A phenylalanine lies on a helix between acidic neighbours in the target, a pyridoxamine 5'-phosphate oxidase N-terminal domain-containing protein from Lactobacillaceae. The binder is an antibody Fv whose heavy chain (HC) and light chain (LC) cover this ring and the surface beside it. Every structure and binding outcome here comes from computation rather than experiment.

Target: MAKLLENNTLNELQTQVFNEAMTYVATVDEQGNPQLAPKGSLKVLDDKHLIFIEYSYGHTYENIKANGKVAASAWGLESKKAFRVEGKATLQKDTDFANEYLAGTGRENDVVTIIEIERIYALN

Starting design: VH: EVQLVESGAEVKKPGSSVKVSCKASGDSMRVPVISWVRQAPGQGLEWMGGITRMLGLANYAQKFQGRVTITADESTSTAYMELSSLRSEDTAVYYCARIRMTFRGGNHYQYSLDVWGQGTTVTVSS VL: QSALTQPASVSGSLGQSVTISCTGSSSLIGPYNYVSWYQQHPGKAPNLMIYDTNRASGVSNRFSGSKSGNTASLTISGLQAEDEADYYCSSGLGPLYIVFGGGTKLTVL

Predicted complex (target, then binder):
């Protein structure tokens, strides 16, 4: 059973899970149609934010651009623990932060997506 | 050659607040992330929090949650750290530092404080 | 409680080598979690010496960083009197999520 946690800050285990696992990001379009996509670059920015690099520009990108509504889920194979975060995403391009984050990645002209965590669920 | 220059020493009474500034200057290299670190006399370095300067995203160590506010004014290239409800144990040197984000491949990063301000001594005395 | 553990002090004689350890959880020190090392002389700001295994600009090749399991190490060879200082490790879970070790006082005998 998914359990809403009392706070919206990642603890150490949750941070490890999101930093190490393949994470899937859920978005929704203006008509309510869901989209689910893997974001292999997704990592923890801090205990209140996740970050990933957008370089495919598909429906996930368009949905975030339109409304910013996201959920992200990851399962730690070693810990056997799974978590979901829900929140709001913003896009960053050609900002000082994005330019430094992308330097050396081969994605220097791409978009950085930052997710502000609003809710954290334990999924098992 | 980025340089971080902090505001001058402060003497404060218990219960008051202090606001330390950190101005970035130097070459064309940007300072997207500023961190604040303090050091009480004879003690180690203690991370207080930081800010993404132009994005305005701030985060704080749990110990300082509720007493510290970190802000930035991009028009003057200056970050600020304000600590409220001062106590004698807040007597310390307060440093600002630039966070360098170094890509290590495979979507992994290293974070280092590669440029430091000179430090601001804050003395809280009765 | 410090999430990164360093010895409180280490000592070595001129010309010898010393190693300062920094131990943490796998989320702070591991194959994809990197430690930085800082030197601080009395009354001065800290200086970045090592980020993972790289030396910061201008840092002598007497300083080296290494990592094994959940322990990072700073090794200083050919000890000189000027190496007497406090040394800190740090790791970040993100750019706004930094942890410092408790620090190690190096005494050069």
């Amino acid at each position: 059973m998914a359990k809403l946690l009392e706070n919206n800050t990642l603890n150490e285990l949750q941070t490890q899970v999101f930093n190490e696992a393949m994470t899937y990001v859920a978005t929704v379009d203006e008509q309510g149609n869901p989209q689910l996509a893997p974001k292999g670059s997704l990592k923890v920015l801090d205990d209140k934010h996740l970050i990933f690099i957008e370089y495919s520009y598909g429906h996930t990108y368009e949905n975030i651009k339109a409304n910013g509504k996201v959920a992200a889920s990851a399962w730690g194979l070693e810990s056997k623990k799974a978590f979901r975060v829900e929140g709001k995403a913003t896009l960053q391009k050609d900002t000082d932060f994005a330019n430094e984050y992308l330097a050396g990645t081969g994605r220097e002209n791409d978009v950085v997506t930052i997710i502000e965590i609003e809710r954290i669920y334990a999924l098992n | 050659e980025v340089q971080l220059v902090e505001s001058g020493a402060e003497v404060k009474k218990p219960g008051s607040s202090v606001k330390v500034s950190c101005k970035a200057s130097g070459d064309s290299m940007r300072v997207p992330v500023i961190s604040w670190v303090r050091q009480a006399p004879g003690q180690g370095l203690e991370w207080m929090g930081g800010i993404t300067r132009m994005l305005g995203l701030a985060n704080y160590a749990q110990k300082f949650q509720g007493r510290v506010t970190i802000t930035a004014d991009e028009s003057t290239s200056t970050a600020y750290m304000e600590l409220s409800s001062l106590r004698s144990e807040d007597t310390a040197v307060y440093y600002c530092a630039r966070i360098r984000m170094t890509f290590r491949g495979g979507n992994h990063y290293q974070y280092s404080l590669d440029v430091w301000g000179q430090g601001t001594t804050v003395t809280v005395s009765s | 409680q410090s999430a990164l553990t360093q010895p409180a002090s280490v000592s070595g004689s001129l010309g010898q080598s010393v190693t300062i350890s920094c131990t943490g959880s796998s989320s702070l020190i591991g194959p994809y979690n990197y430690v930085s090392w800082y030197q601080q002389h009395p009354g001065k700001a800290p200086n970045l010496m090592i980020y993972d295994t790289n030396r910061a600009s201008g840092v002598s090749n007497r300083f080296s960083g290494s990592k094994s399991g959940n322990t990072a190490s700073l090794t200083i060879s050919g000890l000189q009197a000027e190496d007497e200082a406090d040394y800190y490790c740090s790791s970040g879970l993100g750019p706004l999520y930094i942890v410092f070790g408790g620090g190690t006082k190096l005494t050069v005998l």

Numbering is sequential along each chain, and residues without an HC or LC label belong to the target. At the start, the phenylalanine, F97, is surrounded by HC loops, which also reach D96, E100 and Y101. The LC meets a second helix at E12, T15 and Q16, along with the stretch from L45 to D47.

## Variant 1: LC L96V

LC L96, in CDR-L3, rests against D46. The change to valine is disfavored by the calculation, and leucine stays. The variant cannot be placed reliably, so its contacts are unknown. This position may depend on the length and shape of leucine.

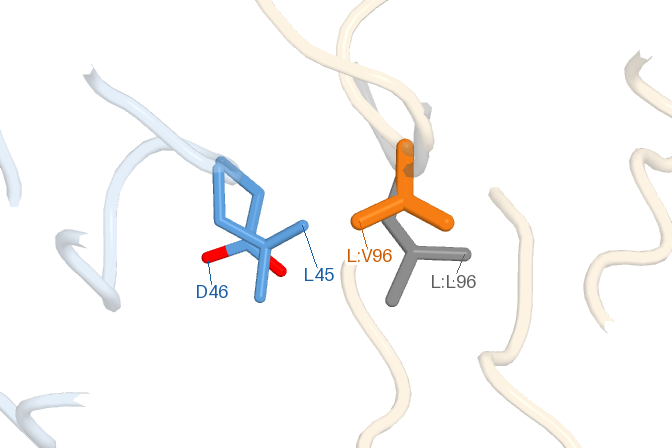
LC L96V near L45 and D46, with the old side chain gray, the new one orange and target residues blue. Here and below, any dashes link polar atoms that lie close in one sampled model; the text follows the consensus of the predictions, so the two can differ.

## Variant 2: HC M29S

Serine replaces HC M29, a CDR-H1 residue with no lasting target contact. The calculation favors this variant, which becomes the running best. The serine only grazes D96, while HC R100 gains contact with E100 and LC S27 loses its packing against E12. The benefit may be indirect, with a smaller residue letting the loop settle differently.

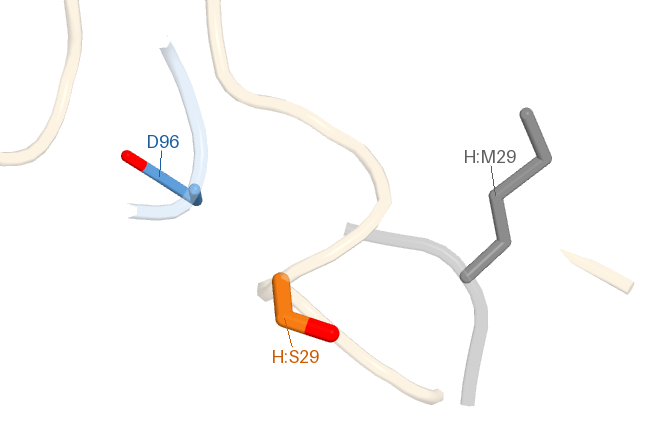
HC M29S near D96, with the old binder laid onto the new pose.

## Variant 3: HC M54R

In CDR-H2, HC M54 lies against D96. Arginine here is favored by the calculation and is carried forward. It keeps the same contact, with no salt bridge evident. A positive side chain plausibly suits this acidic stretch of helix even without a fixed ion pair.

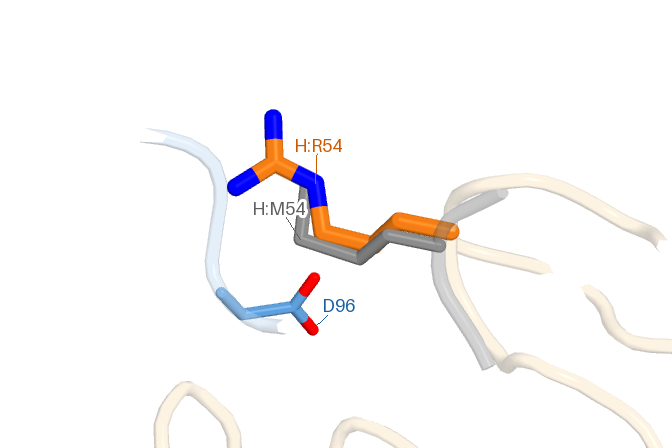
HC M54R beside D96.

## Variant 4: LC L96F

LC L96, the leucine against D46, becomes phenylalanine. The result is strongly disfavored by the calculation and is set aside. The ring meets L45 and the binder shifts. HC R53 gains a salt bridge to E100, but HC P32 loses D96 and F97, and HC V33 also loses F97. Fitting a bulkier residue here seems to pull CDR-H1 off its helix.

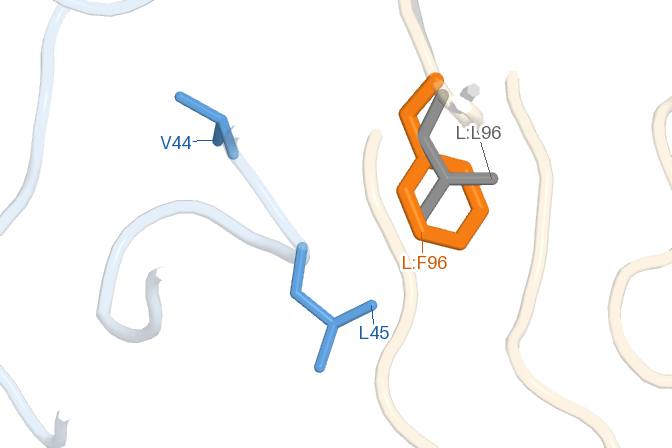
LC L96F near V44 and L45, with the old binder laid onto the new pose.

## Variant 5: HC F103Q

HC F103, in CDR-H3, lies over the target loop at G104 and T105. The calculation strongly disfavors glutamine in its place, so the ring stays. No dependable arrangement emerges for the variant. Glycine leaves the target backbone accessible to a flat ring, and a flexible polar amide probably covers that surface poorly.

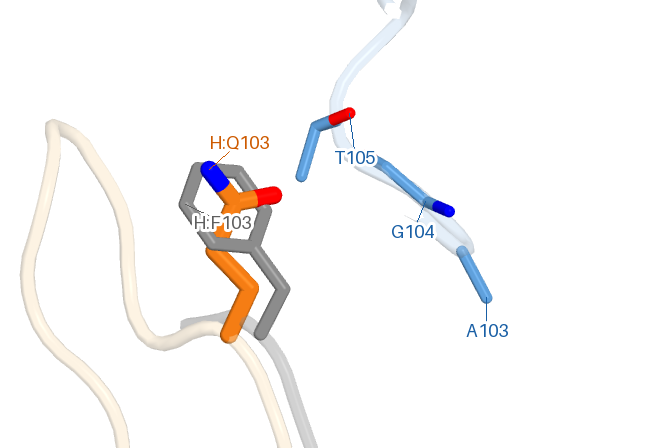
HC F103Q with A103, G104 and T105.

## Variant 6: LC L96D

Aspartate takes the place of LC L96, next to D46. This change is strongly disfavored by the calculation and is dropped. The binder's placement is uncertain, but a carboxylate near D46 and D47 would be expected to meet repulsion. Together with valine and phenylalanine, it suggests a preference for an uncharged side chain of leucine's shape.

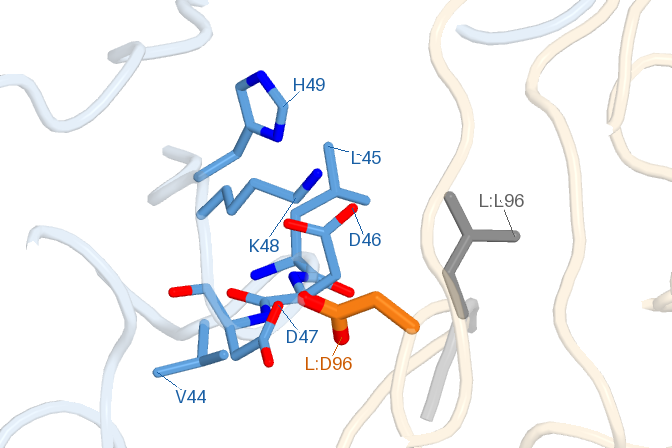
LC L96D laid onto the earlier design's pose, with the target from V44 to H49.

## Variant 7: HC L57M

HC L57, in CDR-H2, touches the strand residues H49 and I114. Methionine is strongly disfavored by the calculation, leaving the running best as it is. It touches the same residues, and LC Y97 even gains contact with D46, so the contacts do not explain the result.

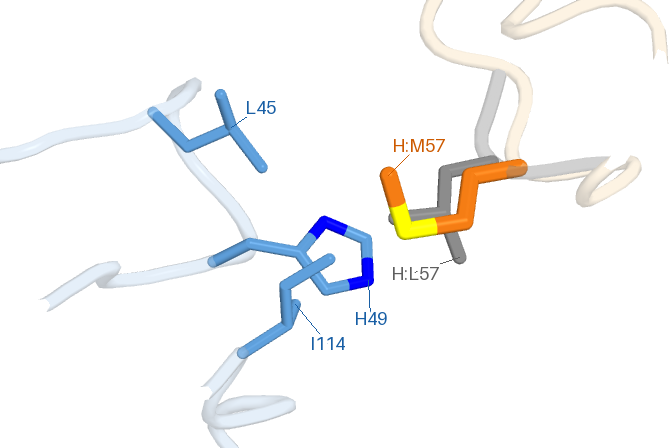
HC L57M among L45, H49 and I114.

## Variant 8: HC P32H

Histidine replaces HC P32, which sits in CDR-H1 against D96, F97 and E100. The calculation disfavors the change by a wide margin, and proline is retained. The modelled complex is too uncertain to show new contacts. Proline probably both shapes the loop and fits closely against the helix, roles that a larger, polar ring would fill poorly.

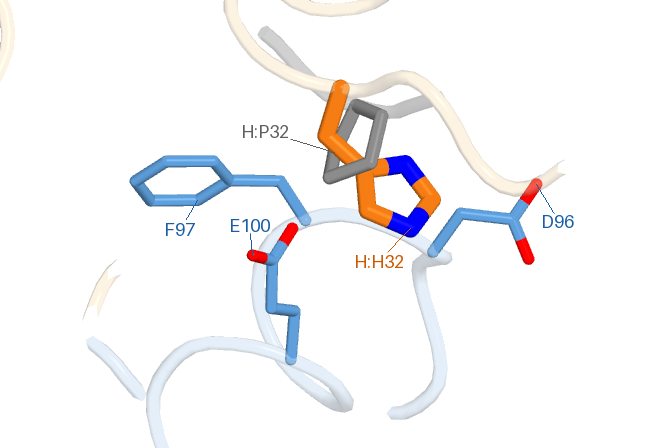
HC P32H with D96, F97 and E100.

## Variant 9: HC M101R

HC M101, in CDR-H3, nestles among F97, E100 and Y101, and its backbone hydrogen bonds to E100. With arginine there, the design is strongly disfavored by the calculation, and methionine stays. The variant has no reliable placement. Despite the nearby glutamate, the aromatic rings likely make this a nonpolar niche where burying a charge is costly.

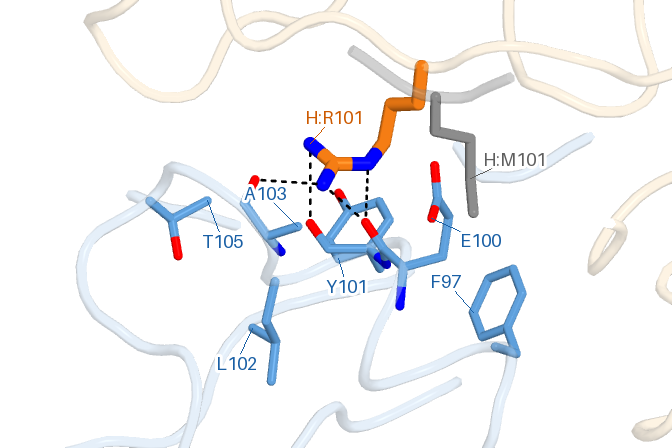
HC M101R with F97, E100, Y101 and neighbouring target residues.

## Variant 10: HC Y109W

HC Y109, also in CDR-H3, leans on Y101 and hydrogen bonds to its backbone. Tryptophan is favored by the calculation and joins the running best. It preserves both interactions and extends to K43 and I53. Elsewhere, LC L96 gains a backbone-to-backbone hydrogen bond with L45, and LC Y97 gains contact with D47. The broader indole appears to fill more space while still supplying a hydrogen bond donor.

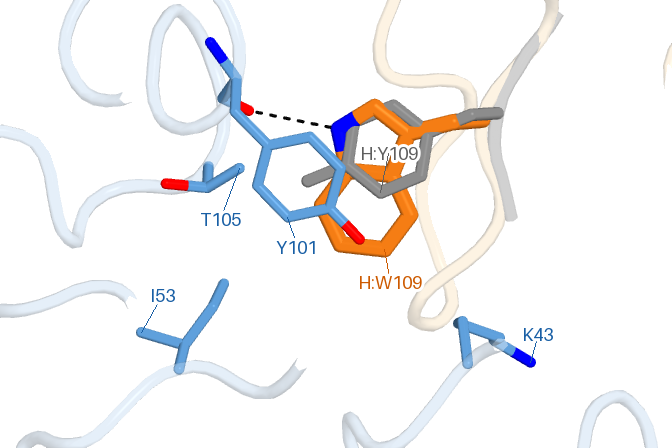
HC Y109W among K43, I53, Y101 and T105.

## Variant 11: LC L93W

In CDR-L3, LC L93 touches T15 and hydrogen bonds through its backbone to N19. The calculation strongly disfavors tryptophan here, and the change is not kept. The new residue retains these contacts and adds E12, but the hydrogen bond from LC S25 to E12 disappears, as does a salt bridge from HC R53 to D96. The large ring may win its extra contact at the expense of polar pairs.

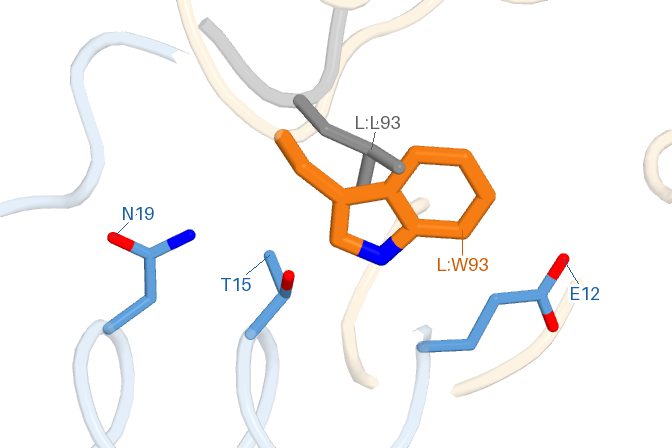
LC L93W with E12, T15 and N19.

## Variant 12: HC Y111D

HC Y111, a CDR-H3 residue that only brushes Y101, becomes aspartate. This variant is strongly disfavored by the calculation, so tyrosine remains. The aspartate makes no persistent contact and the binder moves. HC R54 gains a salt bridge to D96, but HC L57 loses I114, LC Y97 loses D47, and HC N107 loses its backbone hydrogen bond to K43. The tyrosine may brace the loops that do the binding.

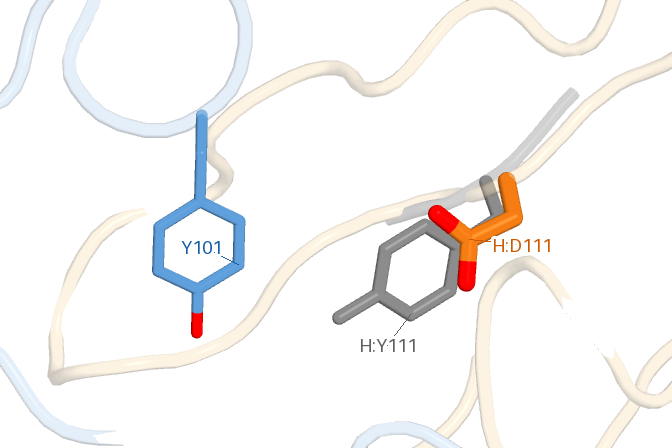
HC Y111D near Y101.

## Variant 13: HC T52I

HC T52, in CDR-H2, sits against F97. The calculation favors isoleucine, giving a new running best. It touches L45 as well as F97, although HC L55 loses F97 and HC L57 loses I114. A larger, wholly nonpolar side chain probably bridges the hydrophobic surface between helix and strand well enough to outweigh those losses.

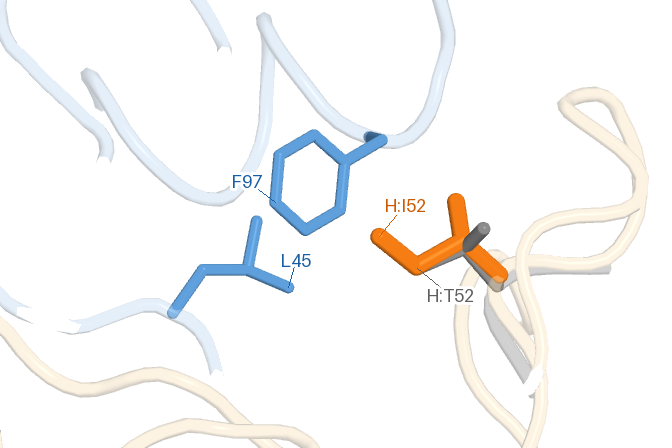
HC T52I with L45 and F97.

## Variant 14: HC I99Y

Tyrosine replaces HC I99, which makes only glancing contact with E100 from CDR-H3. The change is disfavored by the calculation and is left behind. Contact with E100 stays marginal. HC N107 trades its bond to K43 for one to the backbone of S41, HC I52 loses L45, and LC S26 loses its hydrogen bond to Q16. The added bulk may disturb the surrounding loops.

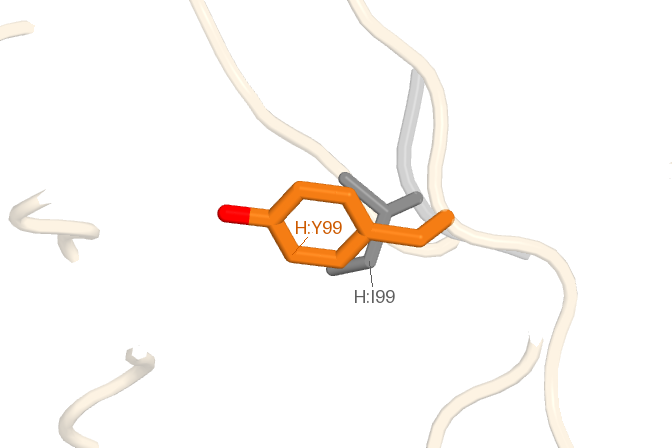
HC I99Y, with no target residue close enough to be drawn.

## Variant 15: HC R100S

HC R100, in CDR-H3, lightly touches E100. Serine is neither favored nor disfavored by the calculation, and the running best keeps arginine. The serine has no stable target contact, and HC M101 loses its backbone hydrogen bond to E100. However, HC R30 now meets E100 and forms a salt bridge, which may compensate.

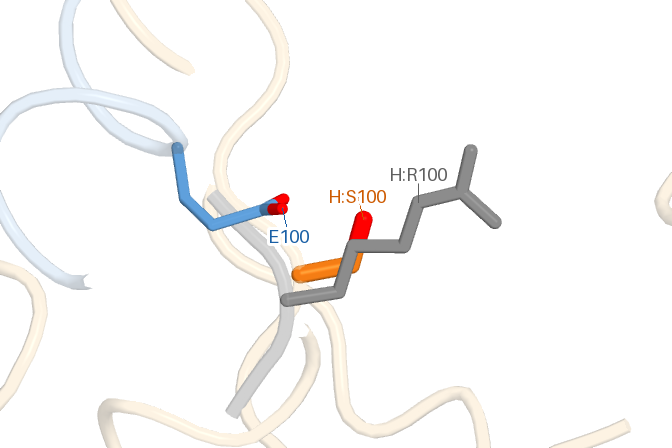
HC R100S near E100.

## The resulting design

The overall best is variant 13, which combines HC M29S, M54R, Y109W and T52I. The calculation strongly favors it over the start, and its interface is predicted with confidence.

Final design: VH: EVQLVESGAEVKKPGSSVKVSCKASGDSSRVPVISWVRQAPGQGLEWMGGIIRRLGLANYAQKFQGRVTITADESTSTAYMELSSLRSEDTAVYYCARIRMTFRGGNHWQYSLDVWGQGTTVTVSS VL: QSALTQPASVSGSLGQSVTISCTGSSSLIGPYNYVSWYQQHPGKAPNLMIYDTNRASGVSNRFSGSKSGNTASLTISGLQAEDEADYYCSSGLGPLYIVFGGGTKLTVL

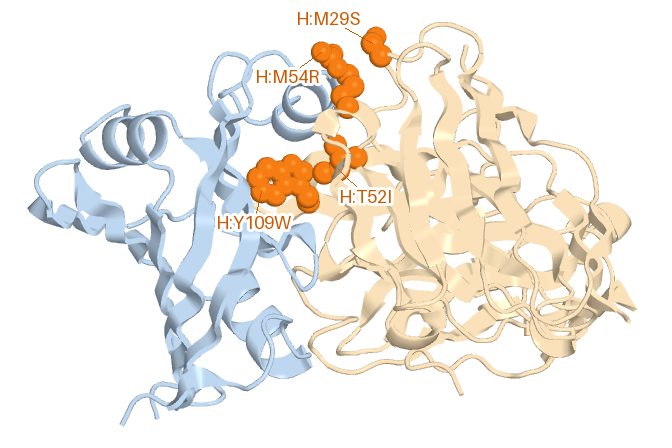
The whole final complex, with the target pale blue, the binder pale orange and side chains that differ from the start as orange spheres.

## What the target wants

The predictions favor close nonpolar packing around F97 and Y101, supplied by proline at HC 32, valine at HC 33, isoleucine at HC 52 and methionine at HC 101. Tryptophan at HC 109 extends that cover to K43 and I53 while bonding to the target backbone, and phenylalanine at HC 103 covers G104 and T105. Positive charge suits the acidic rim, where HC R53 and HC R54 meet D96, and serine is preferred to methionine at HC 29.

Leucine is the preferred residue among those tried at HC 57, LC 93 and LC 96. Around them, the modelled interface has hydrogen bonds from the CDR-L1 serines to E12 and Q16, from HC N59 to D47, and from the HC N107 backbone to K43.

The predictions argue against arginine in the aromatic niche, acid beside D46 and D47, polar replacements for HC P32 or HC F103, and bulky rings at LC 93, LC 96 or HC 99. They also favor keeping HC Y111, a residue that hardly meets the target but may hold its neighbours in place.